# Substitutions in a minibinder against a Ruminococcus transcriptional repressor

The target is a transcriptional repressor from Ruminococcus, possibly just one domain of the full protein. Its site is a largely helical surface near the N-terminus, where exposed hydrophobic side chains lie beside polar and basic ones. A 64-residue minibinder meets it with its second and third helices.

Target sequence: MIINTNRIFRRIIMRYSKQRELVLKTVLENKIHPNAEFVYNTLKEEYPDLSLGTVYRNLNSLVKNDMLRKISIPNGSDCFDGTLAEHQHLVCTQCGKVIDICIPELEKVSNNVLIKTGFTINSSSLAFEGICKECNK

Starting binder: SEDEELKQAYLRELERQGVPVSPQEAEDVILGFMENFKDIEGREPTMEDKVALYKVALNYLKSQ

Backbone model:
């Protein structure tokens, strides 16, 4: 039961929940791996009281709650991904483009590790950094 | 400091009650509530306001 002892505190809670919903929706609707600044700029026209700090806090909270994934960009702003299915990222170090990829062969790698060593892989983290086709021209 | 003592009491109470939240998630909630307090009230919260905000945040997290 939510404490409902003061009208102001009820507004605080409801605003917090709405801000979180708006941030999540923006990431899910914009499948370009948006950073916090993109989300902020997208929302501030309609919601001018929403600060960049609030956007960033909500993005990080959504990642901690497994509703989003964070993509770490070398020398850049972290980006956010609403696709939760297992996949990998290719990060271009020249233009910053992030490309989603699914590599089914990674399951075979995990099985080979188990066969060769007896070690069971419970989790892994894999991202490739390189130069995209467009930057390689 | 009184601010740090309030935060630690809040985190200990969440742990004592078995609320499934990380300390970082709990801190994000209270910071968000304080930010919203400032926007709604147009002023910084006093210590009395902060005590109330921590209680509200704790109950919010318990209901999740």
């Amino acid at each position: 039961m939510i404490i409902n002892t003061n009208r102001i505190f009820r507004r605080i809670i409801m605003r917090y929940s709405k801000q979180r919903e708006l941030v999540l929706k923006t990431v899910l609707e914009n499948k370009i791996h948006p950073n916090a600044e993109f989300v902020y700029n997208t929302l501030k026209e309609e919601y001018p009281d929403l600060s960049l700090g609030t956007v960033y806090r909500n993005l990080n909270s959504l990642v901690k709650n497994d509703m989003l994934r964070k993509i770490s960009i070398p020398n850049g702003s972290d980006c956010f991904d609403g696709t939760l299915a297992e996949h990998q990222h290719l990060v271009c170090t020249q233009c910053g483009k992030v490309i989603d990829i699914c590599i089914p062969e990674l399951e075979k790698v995990s099985n080979n590790v188990l066969i060769k060593t007896g070690f069971t892989i419970n989790s892994s983290s894999l991202a490739f950094e390189g130069i995209c086709k467009e930057c390689n021209k | 400091s009184e601010d740090e003592e309030l935060k630690q009491a809040y985190l200990r109470e969440l742990e004592r009650q078995g609320v499934p939240v990380s300390p970082q998630e709990a801190e994000d909630v209270i910071l968000g509530f304080m930010e919203n307090f400032k926007d709604i009230e147009g002023r910084e919260p006093t210590m009395e306001d902060k005590v109330a905000l921590y209680k509200v945040a704790l109950n919010y997290l318990k209901s999740q």

All structures and outcomes here come from computation, and none has been measured experimentally.

At the start, binder Phe33, Phe37, Ile40, Ala52, Leu53, Val56 and Tyr60 cover a patch that includes target Phe9, Ile12, Ile13 and Tyr16. Binder Asp28, Glu35 and Asp39 face target Arg57 and Arg15. Each trial changes the incumbent, meaning the best design so far, and is compared with it. Substitutions lie in the binder's second helix unless noted.

## Trial 1: Q24W

After Q24W, the binder is predicted to bind tighter. Binder Gln24 rests against target Lys64, whereas tryptophan also reaches Ser61 and Asn65, so the broad indole probably helps by covering more surface. Nearby, binder Asp28 gains a hydrogen bond to target Tyr16 and a salt bridge to Arg57. Q24W is carried forward.

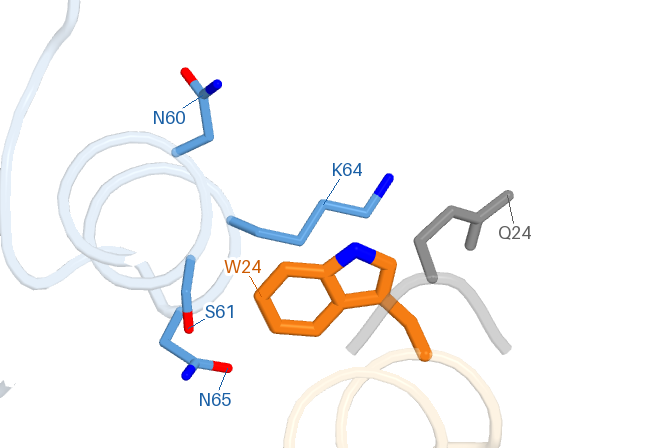
Q24W beside target Ser61, Lys64 and Asn65, with the old side chain gray, the new one orange and target residues blue, as in all close-ups. Here and below, any dashes link polar atoms that lie close in one sampled model; the text follows the consensus of the predictions, so the two can differ.

## Trial 2: G32D

The G32D variant's predicted affinity falls sharply. Binder Gly32 only grazes target Tyr16 and Arg57, and with aspartate there the complex cannot be modelled reliably. A carboxylate might seem a natural partner for arginine, but this arrangement may leave little room for a side chain.

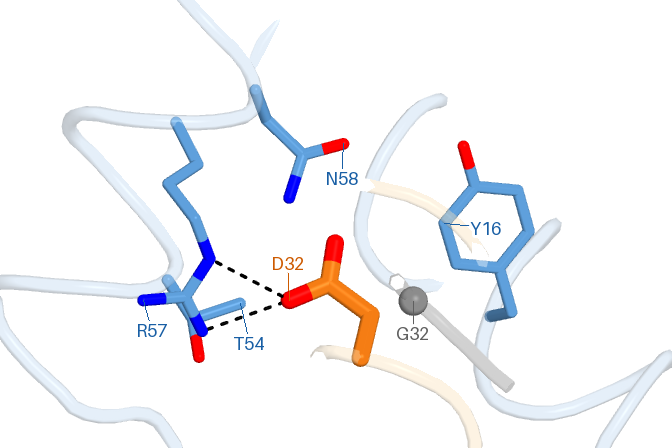
G32D near target Tyr16, Thr54, Arg57 and Asn58.

## Trial 3: D28Y

For D28Y, the computed call is much worse. Binder Asp28 hydrogen-bonds to target Tyr16 and pairs with Arg57, while the tyrosine variant has no dependable placement. Tyrosine cannot form that salt bridge and needs more space, and either could matter in this pose.

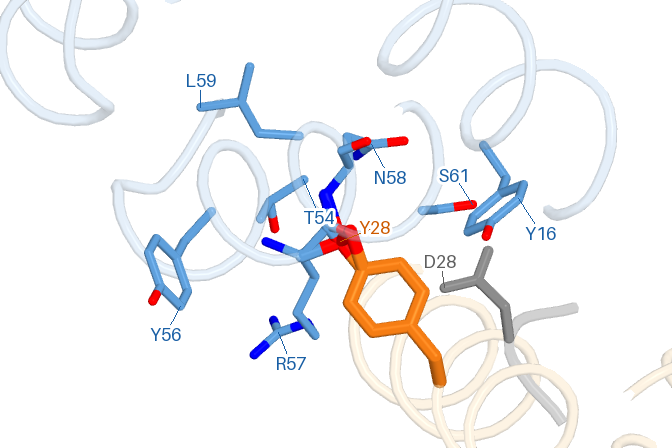
D28Y near target Tyr16, Arg57 and Ser61.

## Trial 4: E41Y

Predicted affinity with E41Y is compromised. Both glutamate and tyrosine lie against target Ile8 at the edge of the patch, so the ring finds no new partner. Binder Asp39 gains some packing against target Arg15, and the contacts do not explain the decline.

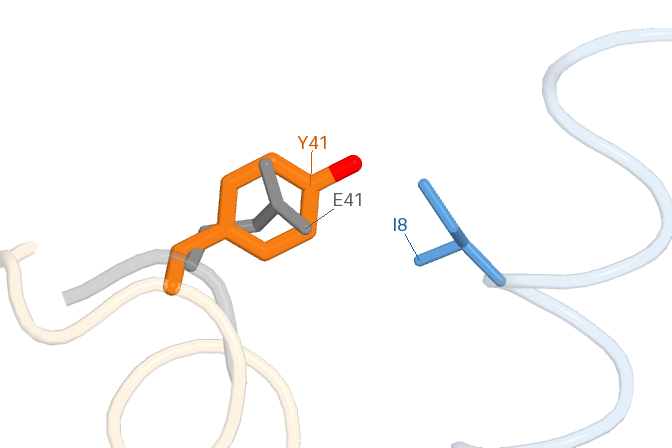
E41Y beside target Ile8.

## Trial 5: D28Y, G32D and E41Y

Once D28Y, G32D and E41Y are made together, the modelled interaction is severely undermined. The variant gives up the carboxylate that holds target Tyr16 and Arg57, fills the space at binder Gly32 and puts a ring near target Ile8. No trustworthy complex emerges. Each substitution is unfavorable alone, and this combination does not rescue them.

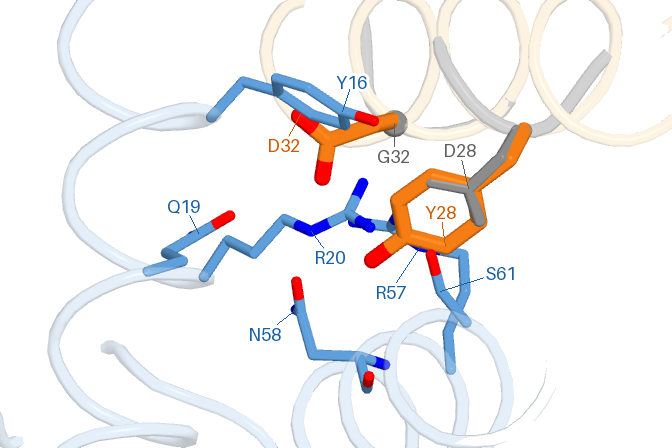
D28Y and G32D, with the variant overlaid on the earlier design's pose, near target Tyr16, Arg20 and Arg57.

## Trial 6: D39E

With D39E in place, the binder is expected to roughly match the incumbent. Aspartate and glutamate both form a salt bridge with target Arg15, whose flexible side chain can presumably accommodate the extra methylene. With no clear gain, binder Asp39 stays.

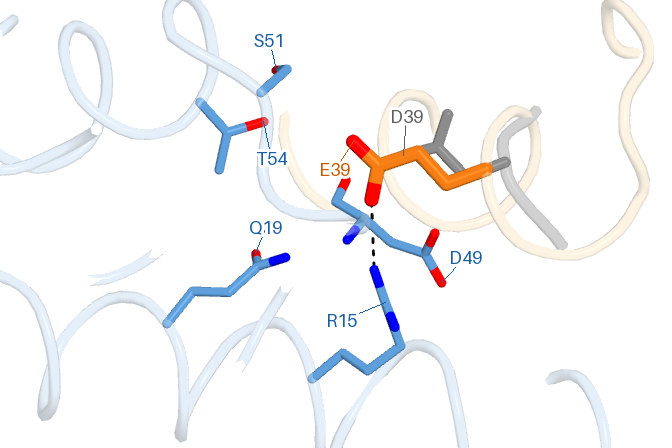
D39E near target Arg15 and Gln19.

## Trial 7: V29Y, N36A and F37Y

After V29Y, N36A and F37Y, the binder is predicted to bind far more loosely. In the incumbent, Val29 touches target Tyr16, Phe37 touches target Ile12, and Asn36 hydrogen-bonds to the target's Ile12 backbone and Gln19. The variant cannot be placed with confidence. Alanine cannot make those side-chain hydrogen bonds, and the tyrosines add bulk and polarity, but no single change can be blamed.

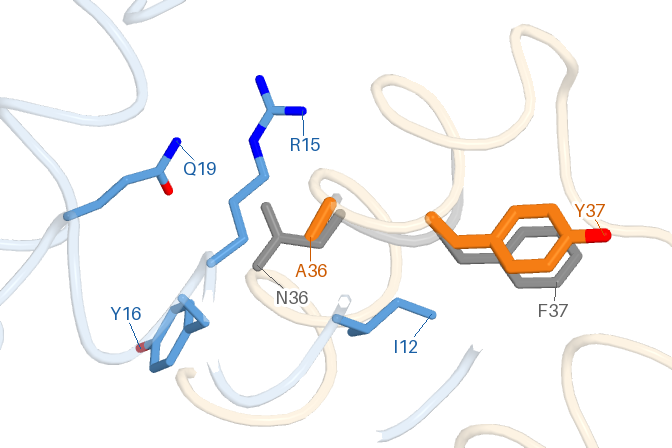
N36A and F37Y near target Ile12, Arg15, Tyr16 and Gln19.

## Trial 8: E25D, E35K and N36T

The computed affinity of the E25D, E35K and N36T variant drops steeply. Binder Glu25 only brushes target Asn65, but binder Glu35 hydrogen-bonds to target Thr54 and pairs with Arg57. Lysine would put like charges together, and threonine may be too short to replace the hydrogen bonds of binder Asn36. Both explanations are tentative, since the changes come together and yield no reliable structure.

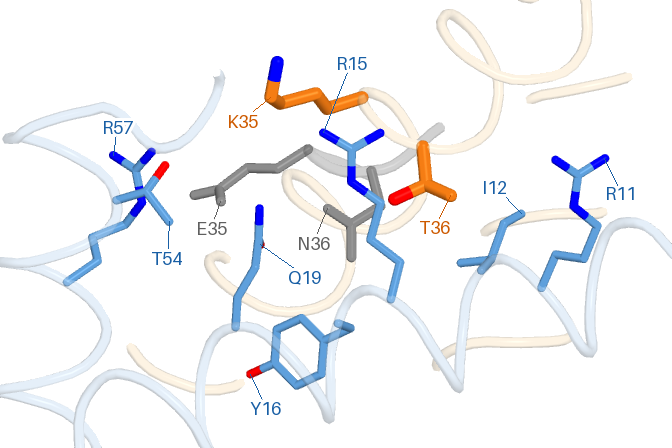
N36T and E35K near target Ile12, Gln19, Thr54 and Arg57.

## Trial 9: G32F

The predicted verdict on G32F is much worse. A large ring replaces the glycine facing target Tyr16 and Arg57, and the binding position becomes uncertain. Both a charged and a hydrophobic side chain have now fared badly here, which suggests a shortage of space in this pose.

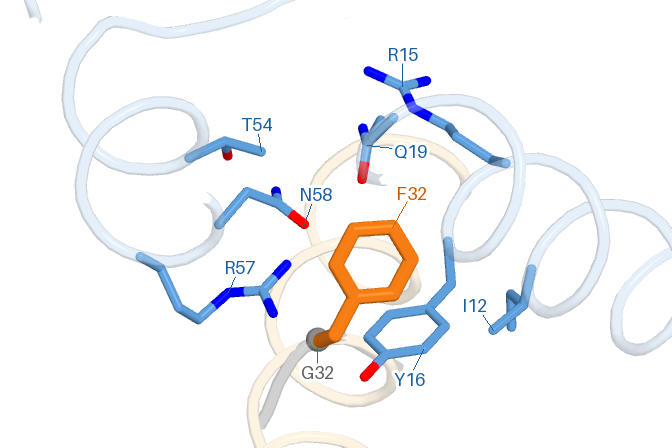
G32F, with the variant overlaid on the earlier design's pose, near target Tyr16, Thr54 and Arg57.

## Trial 10: V29L

Modelled affinity with V29L is reduced. Leucine contacts target Tyr16 just as valine does, and binder Asp28 even gains a hydrogen bond to target Ser61. The contacts offer no clear explanation, though the compact valine may simply fit the ring better.

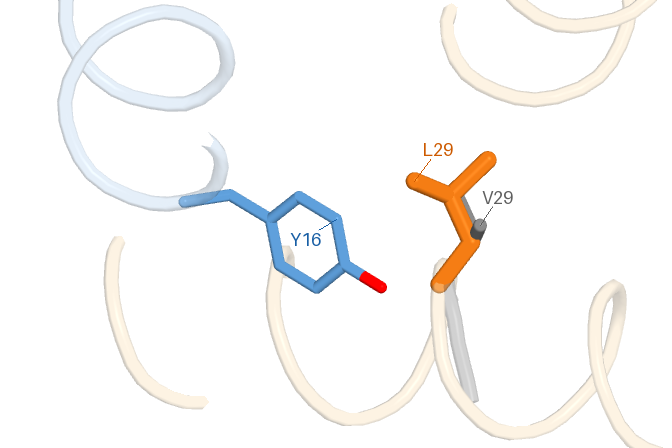
V29L beside target Tyr16.

## Trial 11: D28Y, G32D and E35I

Once D28Y, G32D and E35I are made, the predicted interaction is strengthened. The binder shifts on the target, and this variant becomes the incumbent.

Binder Asp28 and Glu35 both formed salt bridges with target Arg57, and both are gone. Binder Tyr28 now lies against target Tyr16, Arg20, Glu21 and Leu24, hydrogen-bonding to the backbone of Ser17 and Glu21. Binder Asp32 touches target Tyr16, hydrogen-bonds to the Ser17 backbone and pairs with Arg20. Binder Ile35 contacts target Arg20 and Asn65. Meanwhile, binder Trp24 leaves target Ser61, Lys64 and Asn65 for Glu21, Lys25 and Leu28.

D28Y and G32D fare badly alone and alongside E41Y, so their value depends on context. Removing Glu35 as well may release the binder from target Arg57 and let the new side chains find partners. E35I is never tried alone, however, so the credit belongs to the combination.

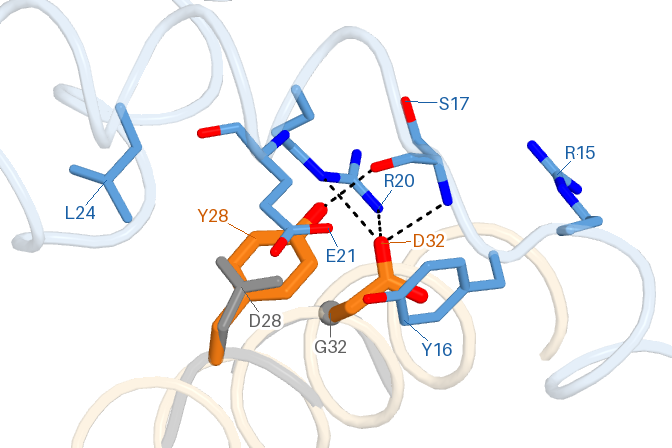
D28Y and G32D, with the previous binder overlaid on the variant's pose, near target Tyr16, Ser17, Arg20, Glu21 and Leu24.

## Trial 12: L31F, D32N and F33E

With L31F, D32N and F33E in place, the binder is predicted to fall far short of the incumbent. No convincing complex is obtained. Phenylalanine enlarges the side chain touching target Met67, asparagine removes the charge paired with target Arg20, and glutamate brings a charge to where binder Phe33 covers target Ile12 and Ile13. Each is a plausible cost, but they cannot be separated.

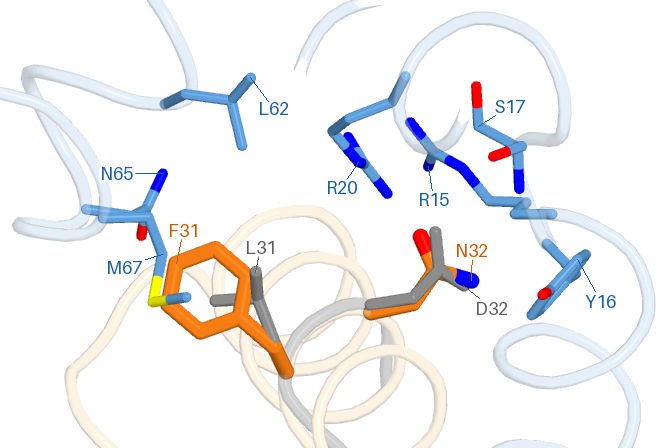
D32N and L31F, with the variant overlaid on the earlier design's pose, near target Ser17, Arg20 and Met67.

## Trial 13: D32E

After D32E, the binder is expected to bind much more loosely. Glutamate keeps the contact with target Tyr16, the hydrogen bond to the Ser17 backbone and the salt bridge to Arg20. However, binder Tyr28 loses its own Ser17 hydrogen bond and its packing against Arg20. The longer side chain seems to satisfy its partners at a neighbor's expense. The same swap is neutral at binder position 39, so how conservative it is depends on the surroundings.

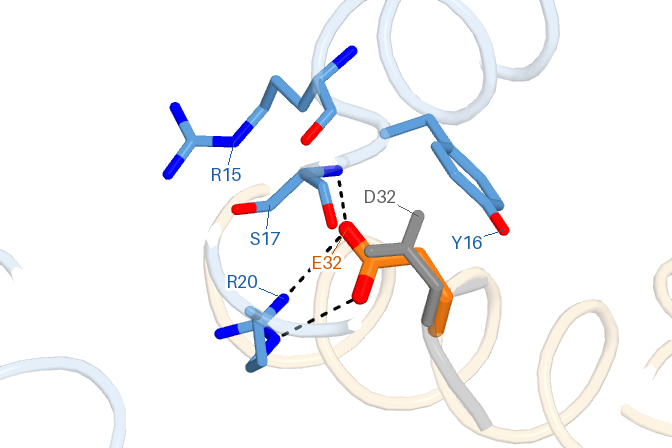
D32E near target Tyr16, Ser17 and Arg20.

## Trial 14: D32A, E41K and Y60F

The D32A, E41K and Y60F variant's predicted affinity decreases greatly, and its placement is unreliable. Alanine cannot reproduce the polar bonds from binder Asp32 to target Ser17 and Arg20. The other changes reverse a charge near target Ile8 and remove a hydroxyl from the third-helix ring touching target Ile13. Losing Asp32 is a reasonable suspect, given its sensitivity in the previous trial, but that effect is not isolated.

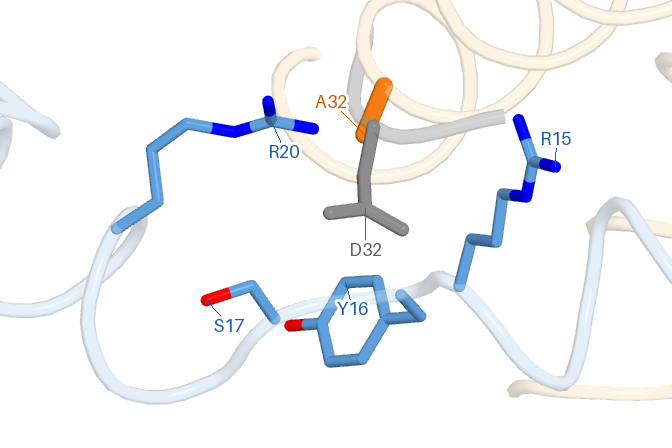
D32A near target Tyr16, Ser17 and Arg20.

## Trial 15: E25K

For E25K, the computed call is better. Binder Glu25 has no consistent partner, whereas lysine lies against target Glu21 and forms a salt bridge with it. That pairing apparently outweighs the nearby positive charge of target Lys18.

Other contacts adjust too, and may contribute. Binder Tyr28, Val29 and Leu31 gain packing against target Leu62, Tyr16 and Asn65, respectively. Binder Ile35 and Asn36 lose interactions with target Arg20, and binder Lys38 loses a hydrogen bond to target Asn65. E25K is carried forward.

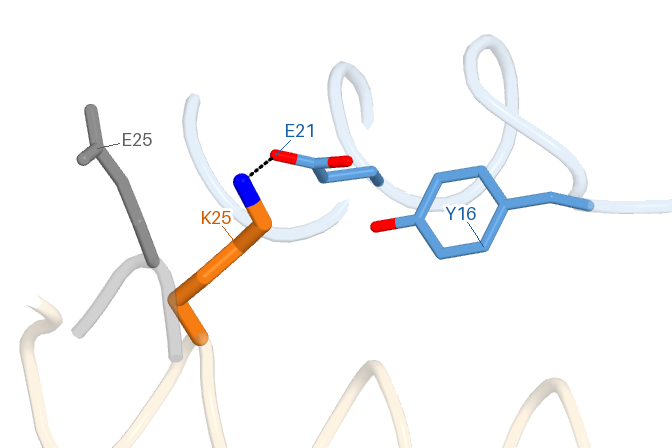
E25K near target Tyr16 and Glu21.

## Trial 16: N36V

Predicted affinity with N36V is badly compromised. Valine still touches target Ile12 and Arg15 but lacks the amide with which asparagine hydrogen-bonds to their backbone. Binder Tyr28 also loses its hydrogen bond to target Arg20 and its contact with Leu62, and binder Leu31 leaves target Asn65. Contacts regained by binder Ile35 and Lys38 do not compensate. The amide probably helps hold the helix in register, consistent with the poor showing of the earlier variants containing N36A or N36T.

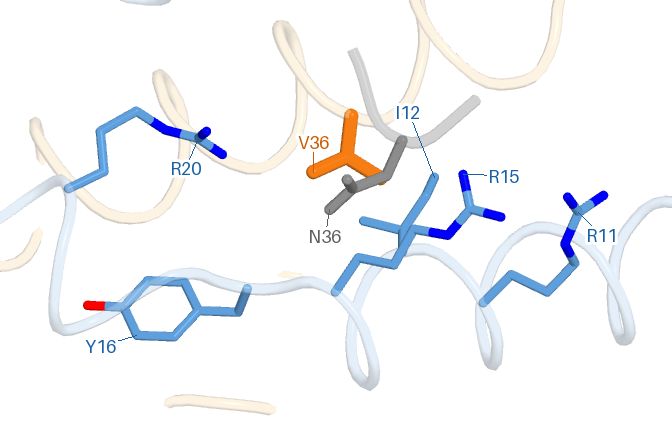
N36V near target Ile12, Arg15 and Arg20.

## Trial 17: I35D, I40L and L53F

Once I35D, I40L and L53F are made, the modelled interaction is greatly weakened. Binder Ile35 has only glancing contacts, and aspartate there adds a salt bridge to target Arg20. Binder Leu40 keeps isoleucine's contacts with target Arg11, Ile12 and Arg15. In the third helix, Phe53 still meets target Phe9, but binder Val56 loses target Ile13. The new aspartate might compete with binder Asp32 for the arginine, or the reshaped hydrophobic residues might fit less well. The cause is unresolved, but an added salt bridge evidently does not guarantee a gain.

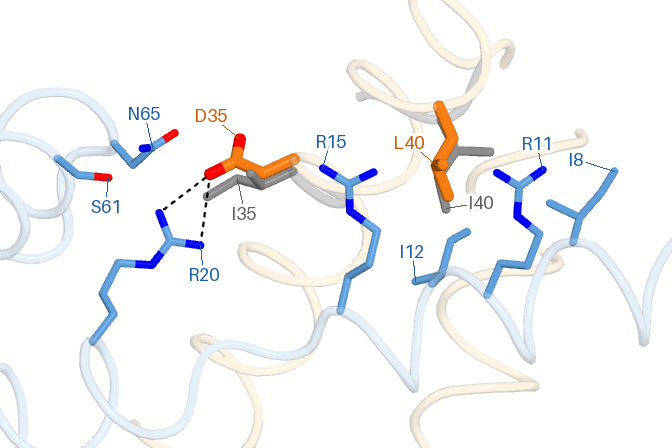
I40L and I35D near target Arg11, Ile12, Arg15 and Arg20.

## The best design

The overall best is the trial 15 variant, carrying Q24W, E25K, D28Y, G32D and E35I. It is predicted to bind far better than the starting design, and its interface is modelled with confidence.

Final binder: SEDEELKQAYLRELERQGVPVSPWKAEYVILDFMINFKDIEGREPTMEDKVALYKVALNYLKSQ

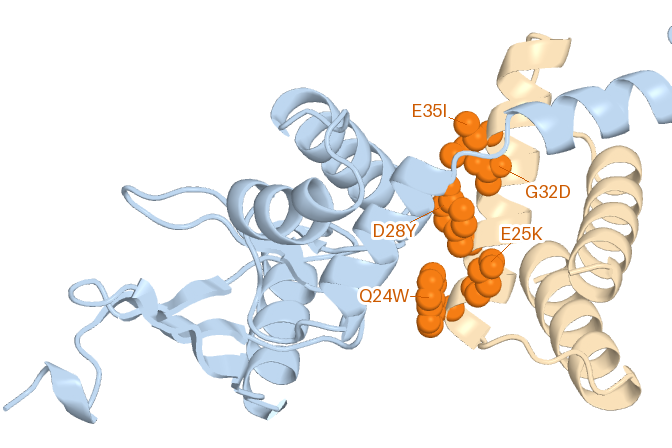
The whole final complex, with the target pale blue, the binder pale orange and side chains that differ from the start as orange spheres.

## What this target wants from a binder

The predictions favor hydrophobic cover over target Phe9, Ile12, Ile13 and Tyr16, supplied by binder Val29, Phe33, Phe37, Ile40, Ala52, Leu53, Val56 and Tyr60. Most of these are never varied alone, but extra bulk brings no benefit where tried, including V29L and the peripheral E41Y.

They also favor precisely sized polar groups: a short carboxylate at binder position 32 for target Ser17 and Arg20, and an asparagine at binder position 36 for the backbone of target Ile12 and Arg15. Along the target helix running from Arg20 to Leu28, the preferred partners are binder Trp24 and Tyr28, with a lysine at binder position 25 to pair with target Glu21. Binder Leu31 covers target Asn65 and Met67.

Avoid lengthening binder Asp32 or replacing the amide of binder Asn36, and be wary of adding charge to the hydrophobic face. Finally, treat binder Tyr28, Asp32 and Ile35 as a set, because the predictions favor the first two only in the shifted pose reached when all three are present.